A phenylalanine on one of the target's helices lay at the heart of this site, among hydrophobic side chains bordered by acidic ones. The target was a nucleotidyltransferase from an Omnitrophica bacterium, possibly a single domain, and the binder was a nanobody. However believable, the structures and binding effects described here were computed, not measured.

Target sequence: MVKKAEEVDSLIKSFAEELKKEIPVQKIYLFGSYATGNPEPGSDIDLIVVSSFFAKGRHISHMQYLFRKASKISTLIEPIPATPSEVKNPDKRVFIGQIIKTAKSYNFALK

Starting nanobody: EVQLVESGGGVVQPGGSLRLSCVASRIDLSLYYIAWYRQTPGNQRDWLATISPSGKAFYADSVKGRFTVSRDNAKNTVYLQMNSLRPEDTALYYCRDEYSDYWGQGTLVTVSS

Predicted structure:
């Protein structure tokens, strides 16, 4: 069924707390149908996870890492890794740069 | 490194249609964000469309309504259906895993009268 906004916010916060056990989390962006306010039953919770941890290593490993952590919280979460530089100066020629323009941000940079 | 192979390009008149294919042999494409890009001479590659692991599609404004990205998990193939083609759609088309540094040879689409 479609999740309510409060439930989505709670899942995002739980996911961020799980990640913070191991990596810095500067920000999470929500995009897709839950960000635009038109989710349907079964809609994913589409997230961009911003961490300096993703500046090194292979992107496929970062994807696999994020999906493992997301599965502990909810199978609806579909996370994408991003670096702080990729979101600070978004490149509109690439996917992340286009979708970030309408994404909803959650700031987790307290430490 | 993941290798993705593009095919299905060709010559078509304005208003025509083509379907491009993107296949892989070493990965399950349903686990990845797979995107289509295109490049015209003298320009950088531009993002067109992305399909998520769950099958949700995202489109650049320039192709929304004309192009459709889809995936056939049984064939491990991602498609780009291109309709209402225009001369400005002439380009070399690439598919890629959004988080790979790999770029294949691409497949050429020419739209001319």
């Amino acid at each position: 069924m479609v999740k309510k906004a409060e439930e989505v916010d709670s899942l995002i916060k739980s996911f961020a707390e799980e990640l913070k056990k191991e990596i810095p989390v500067q920000k999470i962006y929500l995009f897709g149908s839950y960000a635009t306010g038109n989710p349907e039953p079964g809609s994913d919770i589409d997230l961009i996870v911003v961490s300096s941890f993703f500046a090194k290593g292979r992107h496929i490993s970062h994807m696999q890492y994020l999906f493992r952590k997301a599965s502990k919280i909810s199978t609806l979460i579909e996370p994408i890794p991003a670096t702080p530089s990729e979101v600070k100066n978004p490149d509109k020629r690439v996917f992340i740069g286009q979708i970030i323009k309408t994404a909803k941000s959650y700031n987790f940079a307290l430490k | 490194e993941v290798q993705l192979v593009e095919s299905g390009g060709g010559v078509v008149q304005p208003g025509g249609s083509l379907r491009l294919s993107c296949v892989a042999s070493r990965i399950d494409l349903s686990l990845y964000y797979i995107a289509w890009y295109r490049q015209t001479p003298g320009n950088q590659r531009d993002w067109l469309a992305t399909i998520s692991p769950s099958g949700k599609a995202f489109y650049a404004d320039s192709v929304k309504g004309r192009f459709t990205v889809s995936r056939d998990n049984a064939k491990n193939t991602v498609y780009l259906q291109m309709n209402s083609l225009r001369p400005e759609d002439t380009a070399l088309y690439y598919c890629r895993d959004e988080y790979s540094d790999y770029w294949g040879q691409g497949t050429l689409v020419t739209v001319s009268s």

Numbering runs sequentially along each chain, not by an antibody scheme. That phenylalanine, target Phe95, touched all three binder CDRs and framework Trp47. Every swap below was made in the binder, on the best design so far, called the incumbent.

## Design 1: positions 54, 58 and 99

Swapping Ser54 to Lys, Phe58 to Tyr and Tyr99 to Trp gave stronger predicted binding. In CDR2, Lys54 replaced serine's hydrogen bond to target Asp44 with a salt bridge and reached the backbone of Thr75 and Ile77. Tyr58 kept its packing on target Phe31 and Phe95, adding a hydrogen bond to Asp46. In CDR3, Trp99 gave up target Met63 and Pro81 for Ile96. No swap could be credited alone, and all three entered the incumbent.

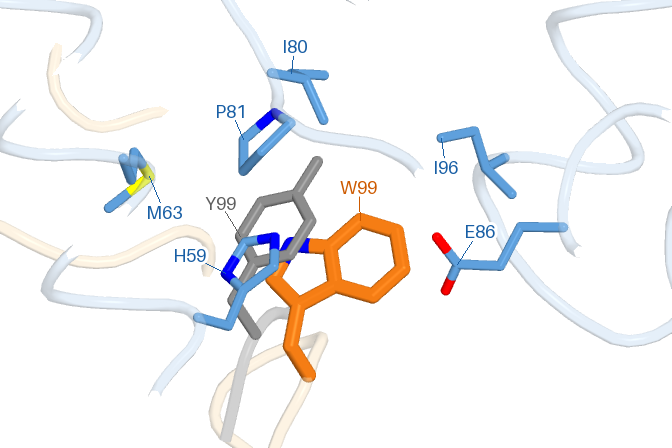
Tyr99 to Trp near target His59, Ile80 and Ile96, with the old side chain gray, the new orange and target residues blue. Here and below, any dashes link polar atoms that lie close in one sampled model; only those that persist from model to model count as bonds in the text.

## Design 2: positions 31, 33 and 58

With Leu31 to Tyr, Tyr33 to Phe and Tyr58 to Val, the nanobody was far less likely to bind, by the model. No reliable pose emerged. CDR1's Tyr33 had rested on target Met63, Ile80 and Phe95, but its lost hydroxyl could not be blamed when position 58 also lost a ring and position 31 gained one.

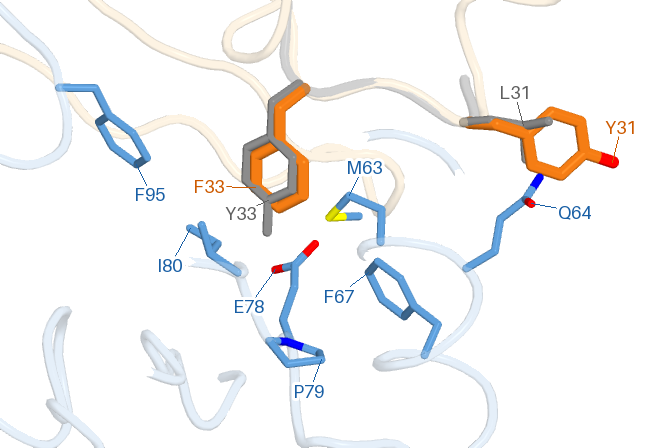
Tyr33 to Phe and Leu31 to Tyr near target Met63, Phe67 and Ile80.

## Design 3: positions 31, 33 and 52

Leu31 to Ile, Tyr33 to Ala and Ser52 to Asn were predicted to be very damaging, and the complex could not be placed with confidence. Alanine probably left the hydrophobic patch uncovered, while asparagine may have disturbed Ser52's hydrogen bond to target Glu78.

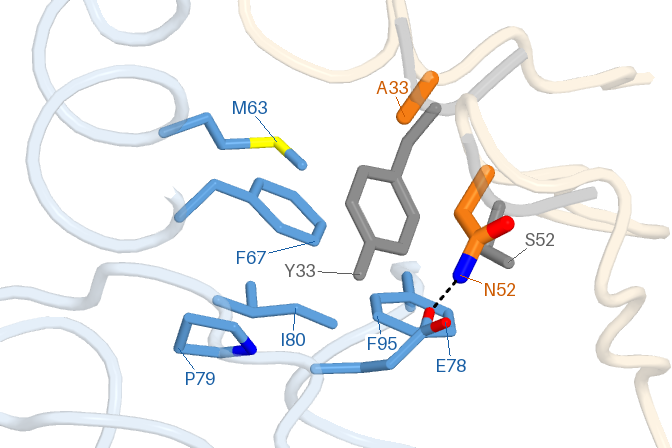
Tyr33 to Ala and Ser52 to Asn near target Met63, Glu78 and Phe95.

## Design 4: positions 33, 50 and 56

The design carrying Tyr33 to Val, Thr50 to Ser and Lys56 to His was predicted to bind more weakly. Val33 only grazed target Ile80. Ser50 still touched Phe95, and His56 made hydrogen bonds to target Asp44 and Glu78, which lysine had merely brushed. These apparently did not offset the lost packing.

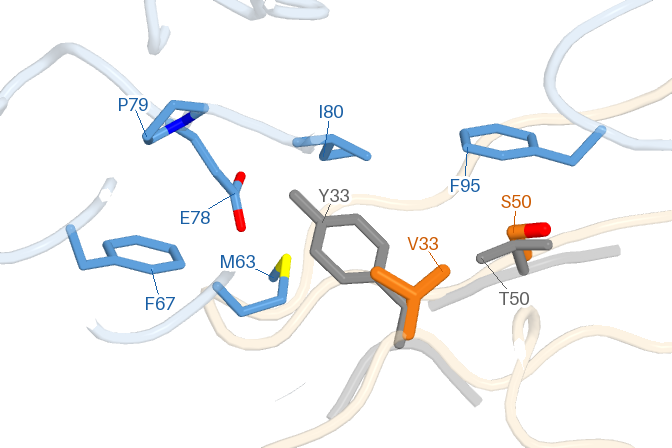
Tyr33 to Val and Thr50 to Ser near target Ile80 and Phe95.

## Design 5: positions 53, 54 and 99

Predicted binding was much weaker after Pro53 to Val, Lys54 to Pro and Trp99 to Val, with no dependable pose. Pro53 had touched target Phe67, and Trp99 had covered His59, Ile80 and Ile96. Proline at 54 has neither a charge for target Asp44 nor a backbone NH to donate, so it may have undone CDR2's polar contacts.

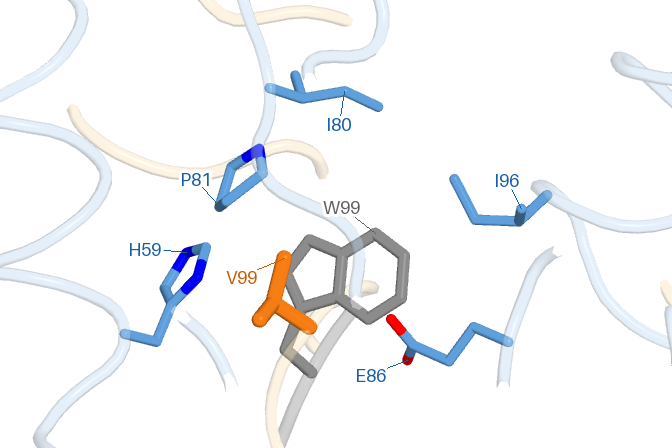
Trp99 to Val near target His59, Ile80 and Ile96.

## Design 6: position 33

Tyr33 to Asp alone was expected to make a far weaker binder. Aspartate scarcely reached target Met63 and lost Ile80 and Phe95. The hydrogen bonds from binder Ser52 to Glu78 and binder Glu98 to the Phe95 backbone also vanished. A short, charged side chain seemed ill suited to this greasy patch.

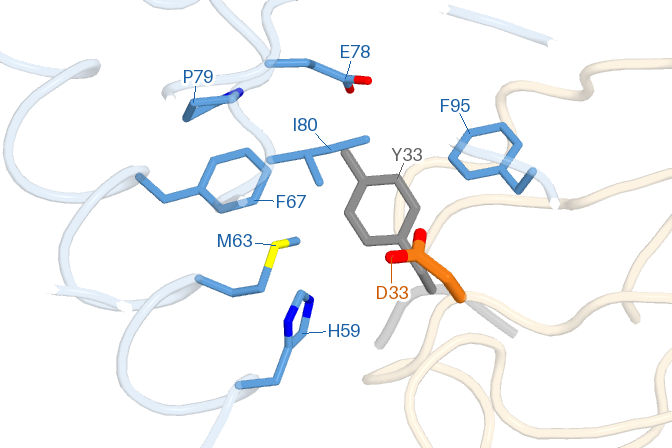
Tyr33 to Asp near target Met63, Ile80 and Phe95.

## Design 7: positions 31, 33 and 50

Combining Leu31 to Asp, Tyr33 to Arg and Thr50 to Ser made binding much less likely, by the model. The pose was uncertain. Arginine is long, but it presumably brought an unwelcome charge where tyrosine had met hydrophobic residues.

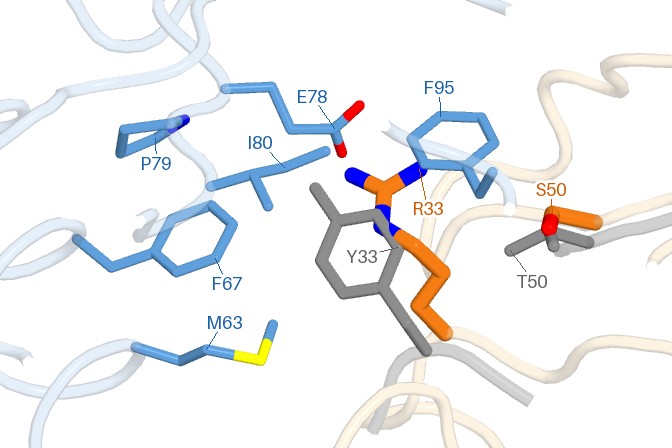
Tyr33 to Arg and Thr50 to Ser near target Met63, Glu78 and Phe95.

## Design 8: positions 32 and 33

Tyr32 to Leu with Tyr33 to Arg was predicted to be severely damaging, leaving no trustworthy pose. Tyr32 had leaned on target Ile60, so CDR1 lost two contacting rings at once, and their costs could not be separated.

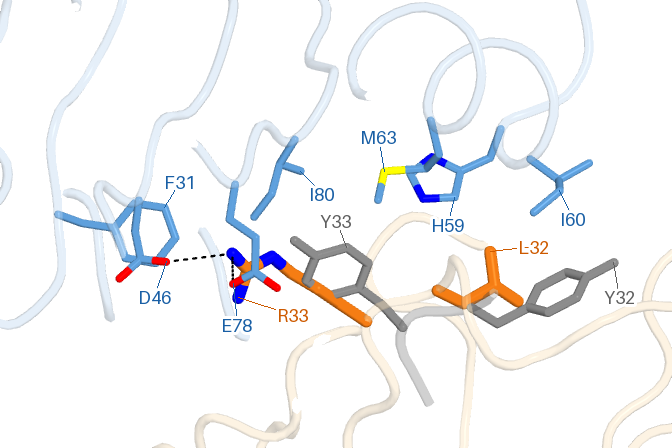
Tyr33 to Arg and Tyr32 to Leu near target Ile60, Met63 and Ile80.

## Design 9: position 33

On its own, Tyr33 to Val weakened predicted binding. Valine kept target Met63 but lost Ile80 and Phe95. Its penalty was milder than aspartate's, suggesting that hydrophobic character helped but that spanning the patch took a larger side chain.

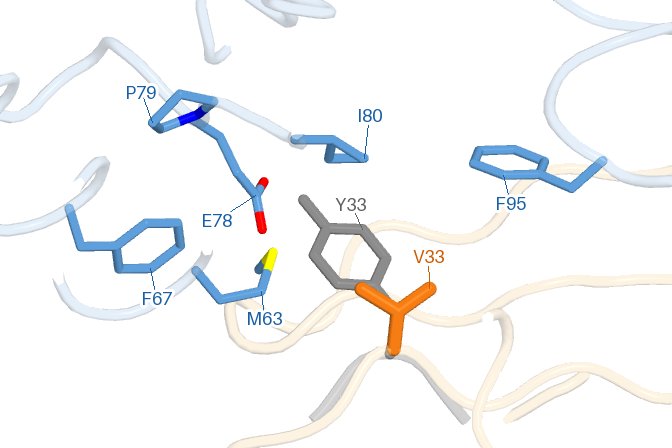
Tyr33 to Val near target Met63, Ile80 and Phe95.

## Design 10: position 52

Ser52 to Leu was predicted to be advantageous. Leucine exchanged the hydrogen bond to target Glu78 for packing on Phe31, Glu78 and Phe95. Binder Leu31 also settled against target Gln64 and Phe67, although CDR3 lost some contacts. Filling the space beside two aromatic rings was probably worth more than the hydrogen bond, and this design became the incumbent.

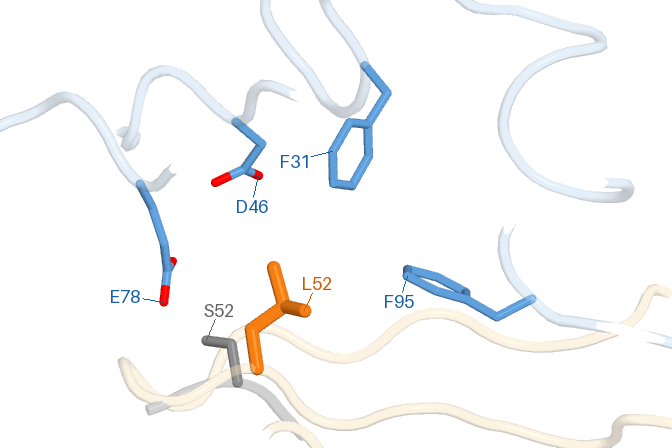
Ser52 to Leu near target Phe31, Glu78 and Phe95.

## Design 11: position 56

After Lys56 to Phe, the nanobody was predicted to bind far more weakly. In the new incumbent, Lys56 had formed a salt bridge with target Asp46, whereas phenylalanine hardly met Asp44 or Asp46. Binder Leu52 also lost target Phe31. A nonpolar ring was likely a poor partner for this acidic edge.

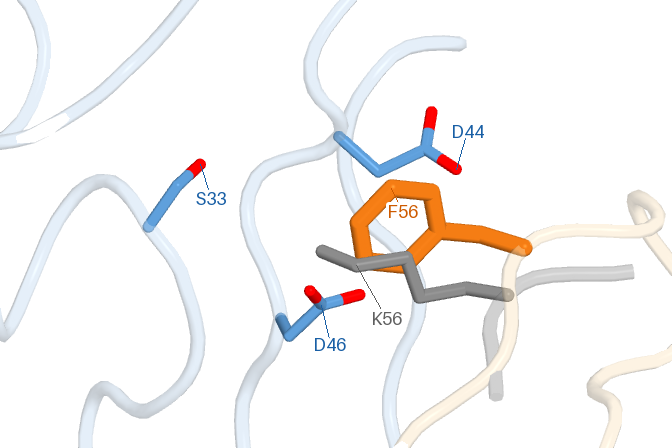
Lys56 to Phe near target Ser33, Asp44 and Asp46.

## Design 12: positions 54 and 99

Lys54 to Ser and Trp99 to Leu were predicted to be tolerated, with little net change. Serine replaced the salt bridge with hydrogen bonds to target Asp44 and Glu78. Leucine packed on target His59 and Ile60, where tryptophan had met His59, His62 and Pro81. Neither original side chain appeared essential, but the incumbent stayed.

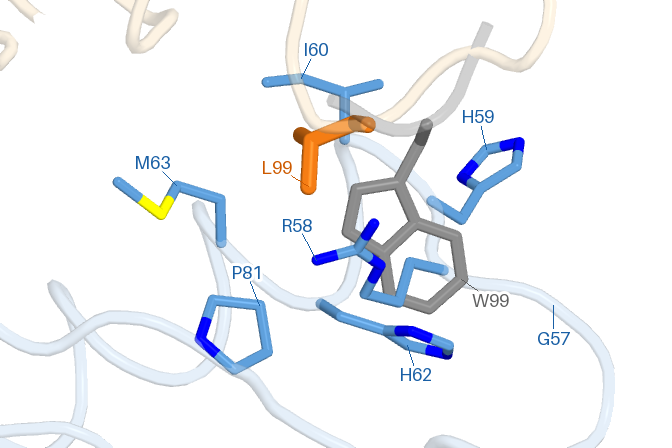
Trp99 to Leu near target His59, Ile60, His62 and Pro81.

## Design 13: positions 50, 53 and 54

Thr50 to Leu, Pro53 to Val and Lys54 to His produced much weaker predicted binding. Leu50 still touched target Phe95, but binder Tyr33 no longer did. Val53 kept target Met63 and lost Phe67. His54 lay on Phe67, abandoning lysine's bonds to Asp44, Thr75 and Glu78. Losing those polar anchors may have dislodged the loop.

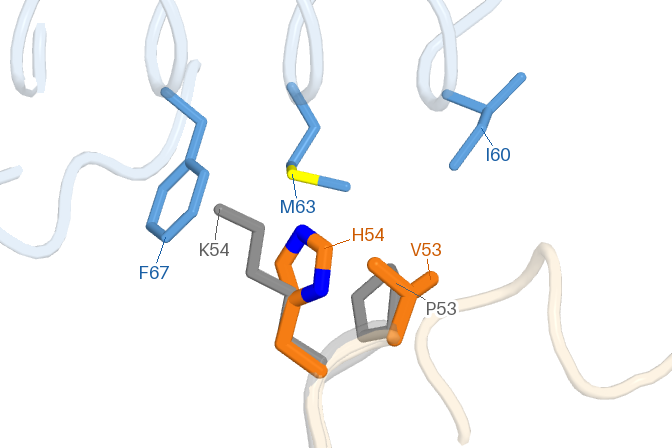
Lys54 to His and Pro53 to Val near target Ile60, Met63 and Phe67, with the old binder laid onto the new pose.

## Design 14: positions 31 and 52

With Leu31 to Pro and Leu52 to Ile, the design was expected to be a much weaker binder. Pro31 touched target Ile60 instead of Gln64 and Phe67. Ile52 lost both Phe31 and Phe95, and binder Lys54 switched its salt bridge from Asp44 to Glu78. Isoleucine branches nearer the backbone than leucine and may have fitted poorly, though proline could share the blame.

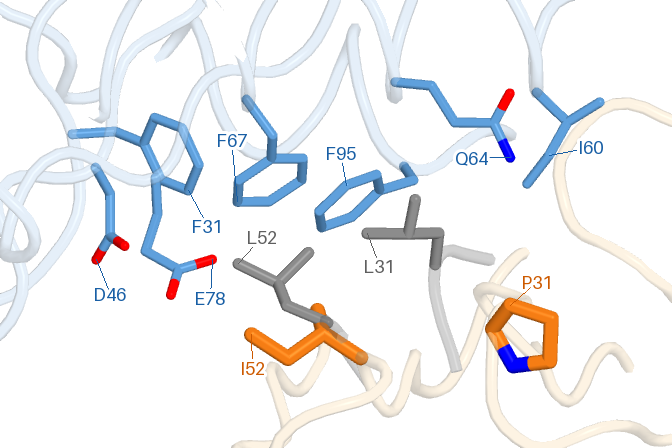
Leu31 to Pro and Leu52 to Ile near target Phe31, Phe67 and Phe95.

## Design 15: positions 33 and 54

Tyr33 to Arg plus Lys54 to Asn left the nanobody far less likely to bind, by the model, and without a convincing pose. The pair removed both the ring on the hydrophobic patch and the charge facing target Asp44. Every design containing Arg33 had fared similarly, though always with other swaps.

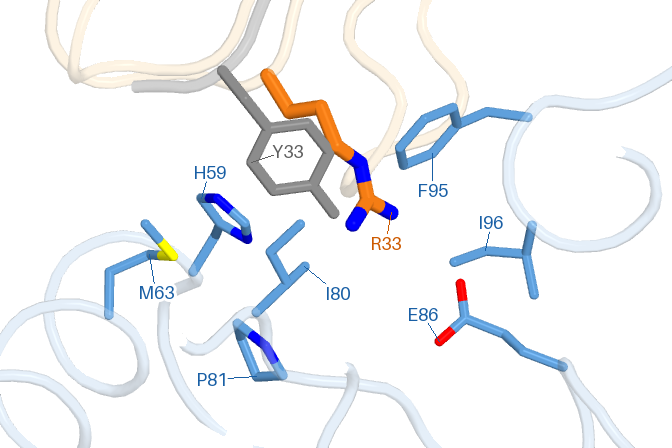
Tyr33 to Arg near target His59, Met63, Ile80 and Phe95.

## Design 16: positions 99 and 100

Given Trp99 to Tyr and Ser100 to Gly, the design was predicted to bind more tightly. Tyr99 kept tryptophan's packing on target His62 and Pro81 but left His59, hydrogen-bonding to His62 and, through its backbone, to Arg58. Gly100 just grazed Arg58, while binder Glu98 regained Phe95. Glycine's flexibility may have helped CDR3 settle, but neither swap was isolated. Both joined the incumbent.

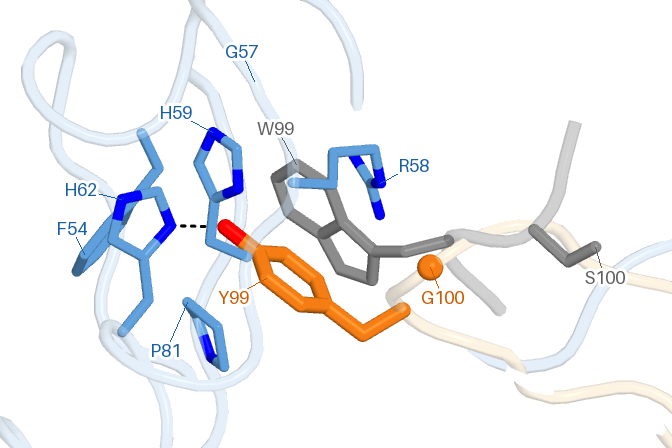
Trp99 to Tyr and Ser100 to Gly near target Arg58, His62 and Pro81.

## Design 17: position 31

Leu31 to His was predicted to be damaging. Leucine had packed on target Gln64 and Phe67, while histidine only skimmed Ile60 and Met63. Binder Glu98 also lost its hydrogen bond to the Phe95 backbone. The more polar ring seemed a poorer fit against this helix.

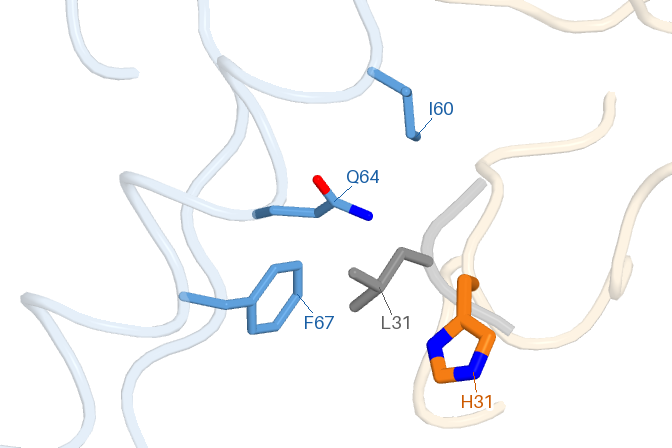
Leu31 to His near target Ile60, Gln64 and Phe67.

## Design 18: position 28

Asp28 to Ile left predicted binding about the same. Neither side chain at this CDR1 position made lasting contact with the target, and the incumbent was retained.

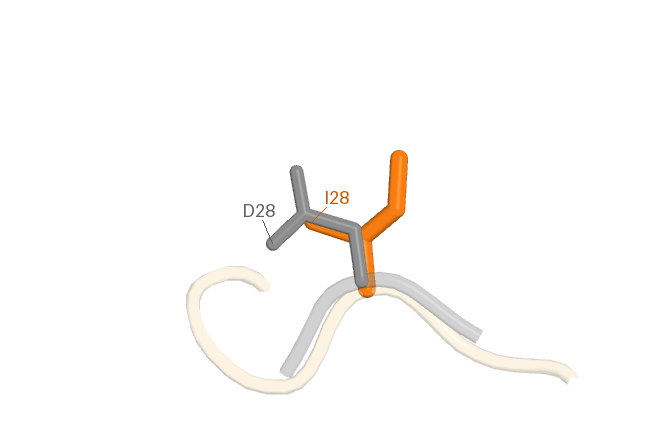
Asp28 to Ile, with no target residue close enough to draw.

## The overall best

Design 16 finished on top, with a confidently modelled interface and far stronger predicted binding than the start. It differed by Ser52 to Leu, Ser54 to Lys, Phe58 to Tyr and Ser100 to Gly, position 99 having returned to tyrosine.

Final sequence: EVQLVESGGGVVQPGGSLRLSCVASRIDLSLYYIAWYRQTPGNQRDWLATILPKGKAYYADSVKGRFTVSRDNAKNTVYLQMNSLRPEDTALYYCRDEYGDYWGQGTLVTVSS

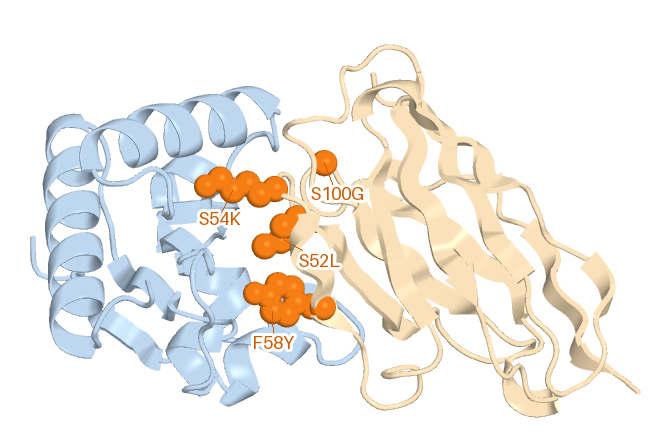
The final complex, with the target pale blue, the binder pale orange and side chains differing from the start as orange spheres.

## What this target wants

The predictions favored hydrophobic cover around target Phe95: Tyr33 spanning to Met63 and Ile80, with Leu52 and Tyr58 reaching to Phe31. Framework Trp47, never varied, also lay on Phe95. Leucine suited binder position 31 against target Gln64 and Phe67, and Tyr99 with Gly100 suited the edge near Arg58 and His62.

Facing target Asp44, Asp46 and Glu78, the predictions favored polar partners: lysine or possibly serine at 54, lysine at 56, and the hydroxyl of Tyr58. They disfavored small or charged residues at 33, histidine at 31 and phenylalanine at 56. Replacing Pro53 or putting isoleucine at 52 also looked risky, though these were tried only in combination.